Mutating a minibinder against a GYD domain protein

The target is a GYD domain-containing protein from the Terrabacteria group, possibly a single domain of it. Its sequence is: MPKYLFRVKLASEGLKGLLKEGAAARREVVERMVQSLDGRVESMYWAFGDDDVILTVELPGNTSAAAMGLVASASGGIRTNTVVLLTAEEIDEAVRQKVEYRAPGA

The site is mostly helical, with a few loop residues, and mixes nonpolar, polar and charged side chains.

The binder has 63 residues in three helices and starts from this sequence: SVEELLQFLGLDTPEVRETLRKLRRAGRKYREEGSEESKQEFLDAIDEFAAALKAAIAAAENQ

The predicted pose of the binder on its target:
């Protein structure tokens, strides 16, 4: 199943909500959101950096990842940036495909 | 906006629009109150909007 990284920034209203609900409750909301899109949370961490939450998930494909972003935006108080993640095996497959495309007589 | 993106993608069905409004309302309520009741309402609204999106995507792919 494809993997995605969601880089999350909290707006001030999102931070206020976190202070009221707690981080454990927010994790439950995130897990339900991902499950509603037929996915699974792989990891979720609160971060002190440019992003406030770092989230990795498995989702059925790019359309599900886009829907995840729509649900997150519609929920309010956060902004997300989505990164497609590839395994070493997937990179090796991509390299083989590129080499075949460029080969003379392909 | 979310509404504009949904229109551009052809996913702005009546059900998607209705569940989007409900989700925004529930999200605000949960952020303001933080109660178990408002949390459950928010979770239900997430499920409904996600289901509406999945149905709209499936309909669009079959066109």

All structures and binding effects described here come from computational prediction, and none is measured. Each trial mutates the template, meaning the best design so far, and is compared with it.

Trial 1. The starting design has no reliable placement on the target, so its contacts are unknown. What does G27F/D47H do, putting rings on binder helices 2 and 3?

Result: The pair scores below the template. The placement remains uncertain, and neither mutation can be blamed alone.

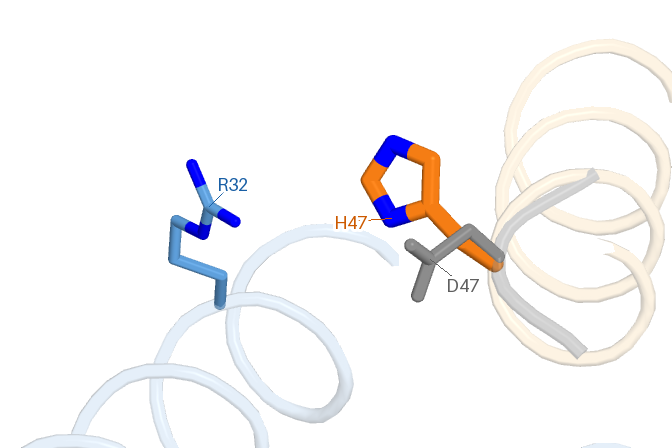
D47H near target Arg32, with the old binder overlaid on the new pose, the old side chain gray, the new one orange and the target blue. These views use one predicted model apiece and draw its polar contacts as dashes; the discussion ignores those that don't recur across predictions.

Trial 2. Binder Ala26, on helix 2, likewise has no known partner. How does the long, positive side chain of A26R fare?

Result: Predicted affinity decreases. No dependable contacts are available to explain why.

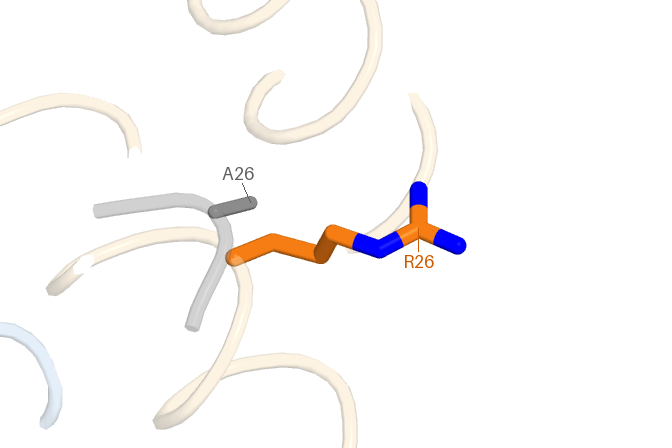
A26R, with no target residue near enough to draw.

Trial 3. What follows from L23K, which puts a charge in place of a helix 2 leucine whose contacts are still undefined?

Result: It scores below the template. The binder again lacks a settled position, so the loss of nonpolar packing is only a possible cause.

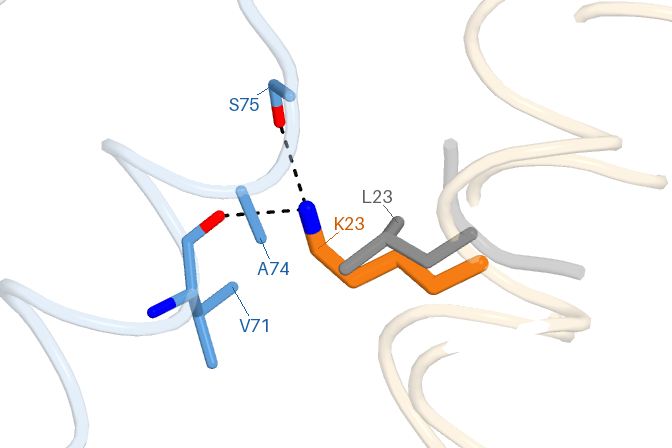
L23K beside target Val71, Ala74 and Ser75.

Trial 4. Binder Leu43, on helix 3, also has no established contacts. What happens when L43F makes it aromatic?

Result: Predicted affinity increases, and this becomes the template. The binder now has a credible pose, with Phe43 against target Glu28, Val29 and Arg32. The broad ring probably covers the valine and the hydrocarbon stems of the charged residues better than leucine can.

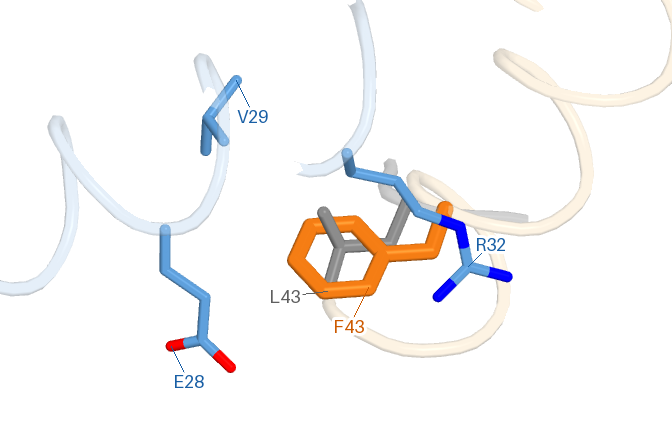
L43F with target Glu28, Val29 and Arg32.

Trial 5. Binder Ala50, farther along helix 3, rests against target Ser36 and Leu37. How does A50V compare?

Result: Valine scores below alanine, and the pose becomes uncertain. Its branched side chain may be too wide for this spot.

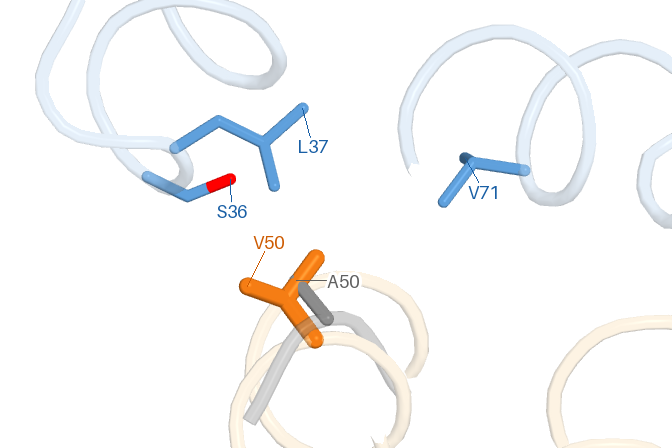
A50V near target Ser36, Leu37 and Val71.

Trial 6. Binder Arg24, on helix 2, only grazes target Ala74. What does removing its side chain with R24G do?

Result: Predicted affinity decreases, with no reliable placement. So light a contact hardly explains this, but glycine's flexibility may weaken the helix.

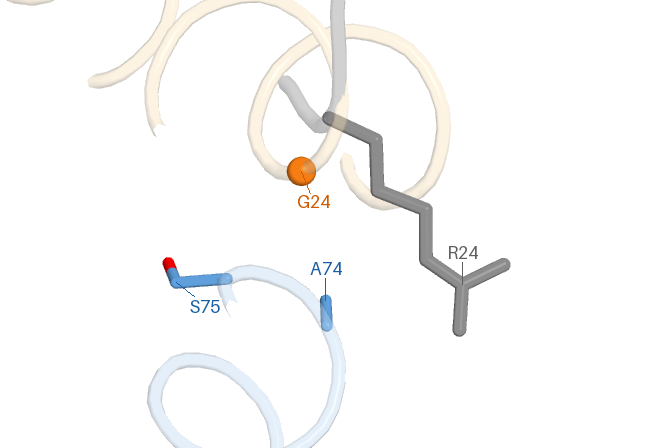
R24G beside target Ala74 and Ser75.

Trial 7. Binder Asp47 forms a salt bridge with target Arg32. What is the effect of D47T, which is polar but neutral?

Result: The design scores far below the template and loses its defined pose. Threonine cannot balance the arginine's charge, which suggests that the salt bridge matters.

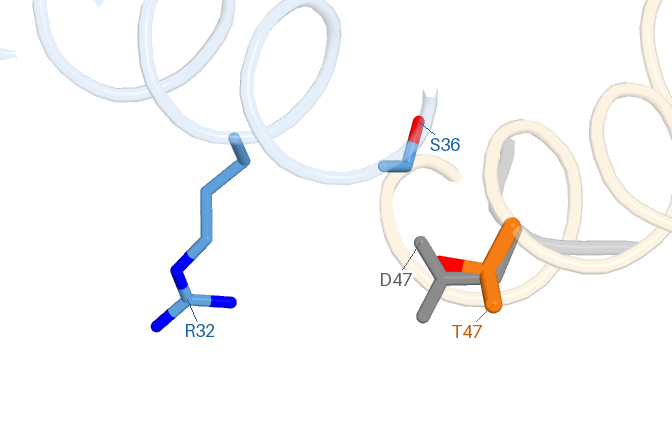
D47T with target Arg32 and Ser36.

Trial 8. Binder Phe43 lies across target Glu28, Val29 and Arg32. How does F43S fare, offering a small hydroxyl to this partly charged patch?

Result: Predicted affinity decreases sharply. No clear pose remains, probably because serine cannot cover the surface that the ring does.

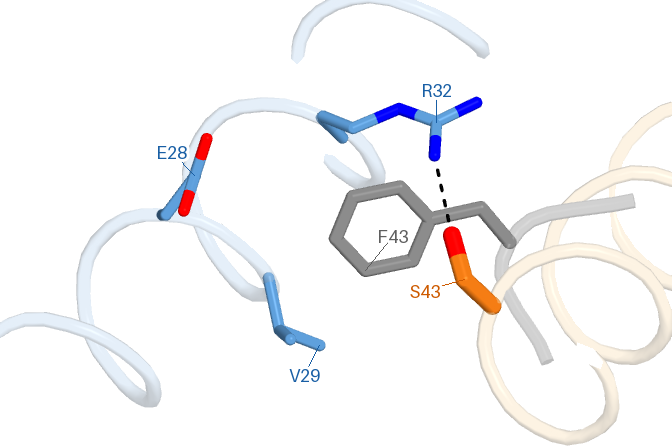
F43S near target Glu28, Val29 and Arg32.

Trial 9. Binder Ala50 touches target Ser36 and Leu37. What happens when A50S adds a hydroxyl?

Result: The design scores far above the template and replaces it. Binder Ser50 keeps both contacts and adds a hydrogen bond to target Ser36. Serine seems small enough to fit where valine does not, while supplying a polar partner that alanine lacks.

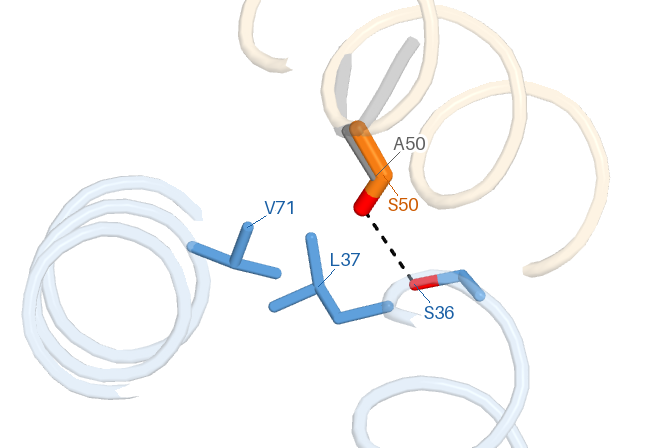
A50S with target Ser36, Leu37 and Val71.

Trial 10. Binder Ser50 now hydrogen-bonds to target Ser36 and touches Leu37. How does the larger nonpolar surface of S50I compare?

Result: There is a large decrease in predicted affinity, and the placement turns unreliable. Isoleucine has no hydroxyl and, like valine, probably crowds the target helix.

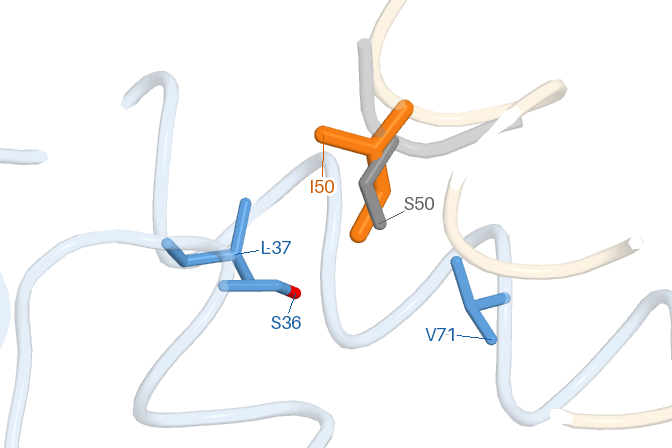
S50I beside target Ser36, Leu37 and Val71.

Trial 11. What does F43D do, setting a negative charge where the binder's ring meets target Glu28, Val29 and Arg32?

Result: It scores far below the template, without a trustworthy pose. Aspartate could in principle pair with target Arg32, but like serine it gives up the ring's surface, and target Glu28 may repel it.

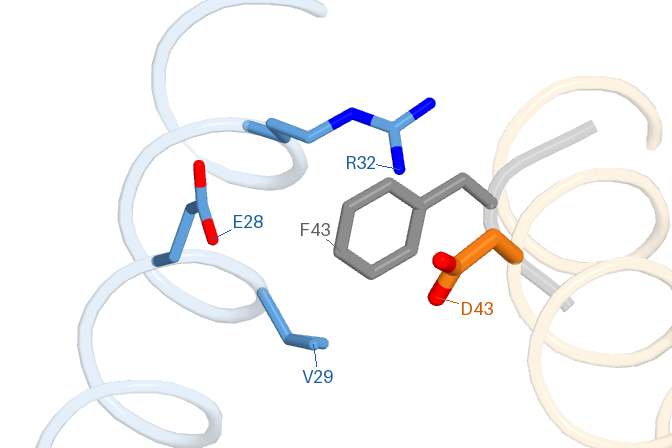
F43D with target Glu28, Val29 and Arg32.

Trial 12. Binder Leu6, on helix 1, touches target Leu70, while binder Glu32, on helix 2, makes a backbone hydrogen bond with target Lys20. What follows from L6V/E32L?

Result: Predicted affinity decreases steeply, and the new contacts cannot be defined. Valine may fall short of target Leu70, or losing an acid near target Lys20 may be costly. The trial does not separate the two.

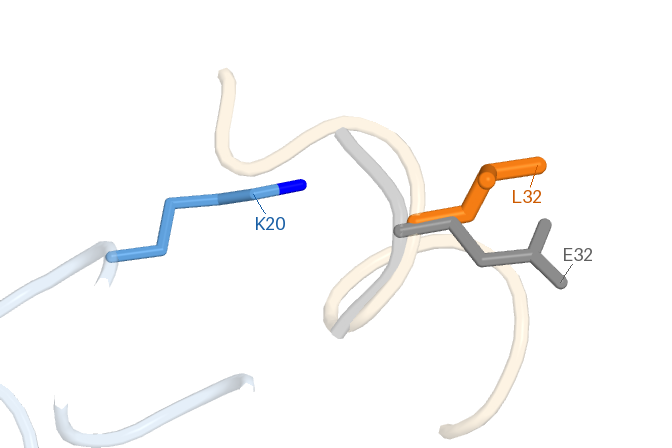
E32L near target Lys20.

Trial 13. Binder Leu5, on helix 1, also leans on target Leu70. How does the acidic replacement L5E fare?

Result: It scores above the template and is carried forward. Binder Glu5 still touches target Leu70, presumably through its hydrocarbon stem. Elsewhere, binder Arg31 gains a salt bridge with target Glu13 and loses a hydrogen bond to the backbone of target Gly76. The benefit may come from a small shift of the binder, since the local contact does not explain it.

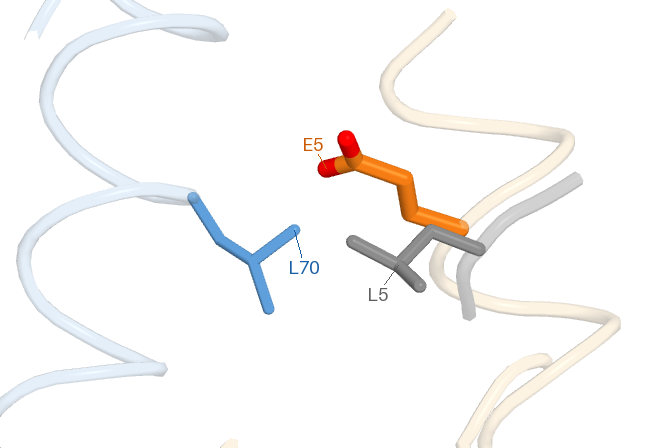
L5E beside target Leu70.

Trial 14. Binder Ile46, on helix 3, sits against target Met33. What happens when I46Y places a ring there?

Result: Tyrosine scores far below isoleucine, leaving the pose in doubt. There is probably too little room in the middle of the interface for the ring and its hydroxyl.

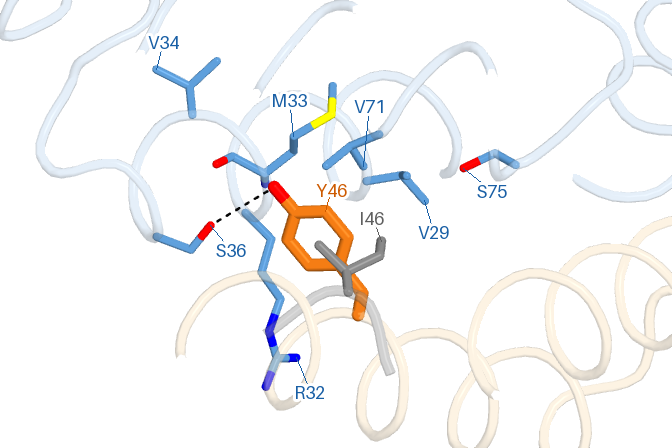
I46Y among target residues including Val29, Arg32, Met33 and Val71.

Trial 15. Binder Leu23 covers target Ala74 and Ser75. What is the effect of L23G?

Result: Predicted affinity decreases greatly, and no dependable placement is found. Glycine removes the packing side chain and may loosen helix 2. Together with L23K, this suggests a need for nonpolar bulk here.

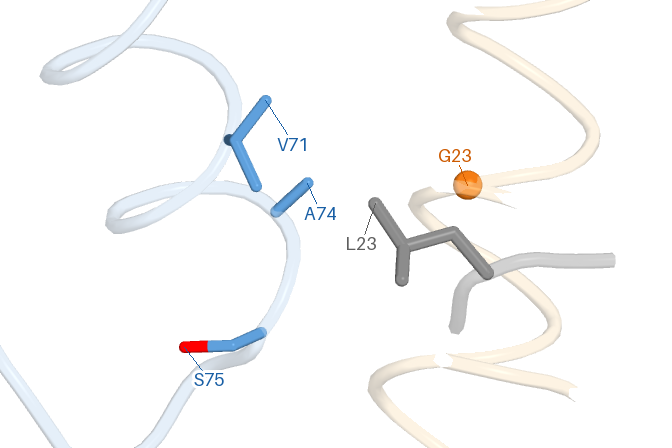
L23G with target Val71, Ala74 and Ser75.

Trial 16. Binder Leu6 contacts target Leu70, and binder Phe49, on helix 3, contacts target Val71 and Ala74. How does L6I/F49M compare, reshaping both while keeping them nonpolar?

Result: Predicted affinity increases, and both mutations are kept. Each new residue retains its predecessor's partners. On helix 2, binder Leu23 now reaches target Val71, binder Arg24 settles against target Ala74, and binder Arg31 regains its hydrogen bond to the backbone of target Gly76. Flexible methionine may let that helix approach more closely, though neither mutation can take the credit alone.

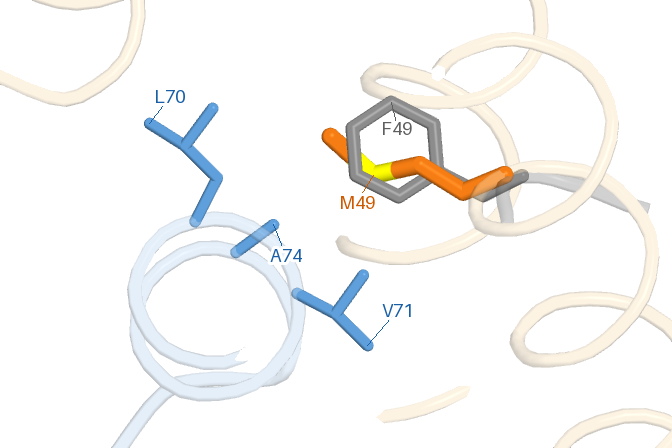
F49M near target Leu70, Val71 and Ala74.

The best design overall carries L5E/L6I/L43F/F49M/A50S. It scores far above the starting design and has a confidently predicted interface. Its sequence is: SVEEEIQFLGLDTPEVRETLRKLRRAGRKYREEGSEESKQEFFDAIDEMSAALKAAIAAAENQ

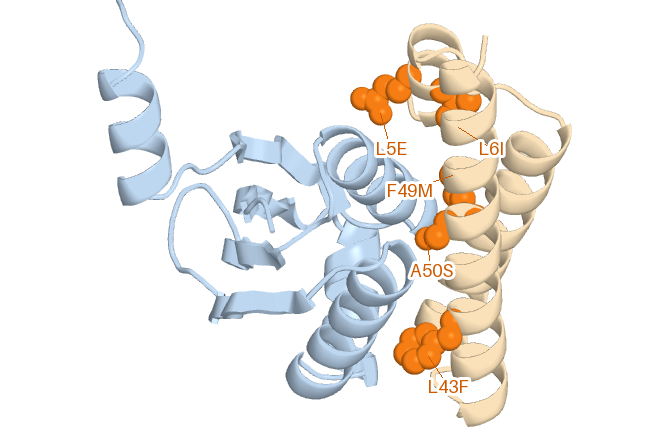
The final complex, with the target pale blue, the binder pale orange and the side chains that differ from the start as orange spheres.

Against this target, the predictions favor an interface built around binder helix 3. They prefer an aromatic ring at position 43 over target Glu28, Val29 and Arg32, an acid at 47 opposite target Arg32, and a small hydroxyl at 50 for target Ser36. Medium-sized nonpolar side chains suit the neighboring surface, with binder Ile46 on target Met33, and binder Leu23 and Met49 on target Val71 and Ala74. Binder Glu5 and Ile6 both meet target Leu70, although the evidence for Ile6 and Met49 comes only as a pair.

Modelled salt bridges surround this core, joining binder Arg31, Lys39 and Lys54 to target Glu13, Glu28 and Asp38 respectively, but no trial mutates them. The predictions disfavor small polar or acidic residues at binder position 43, a bulky ring at 46, loss of the charge at 47, branched nonpolar residues at 50, lysine at 23, and glycine at 23 or 24.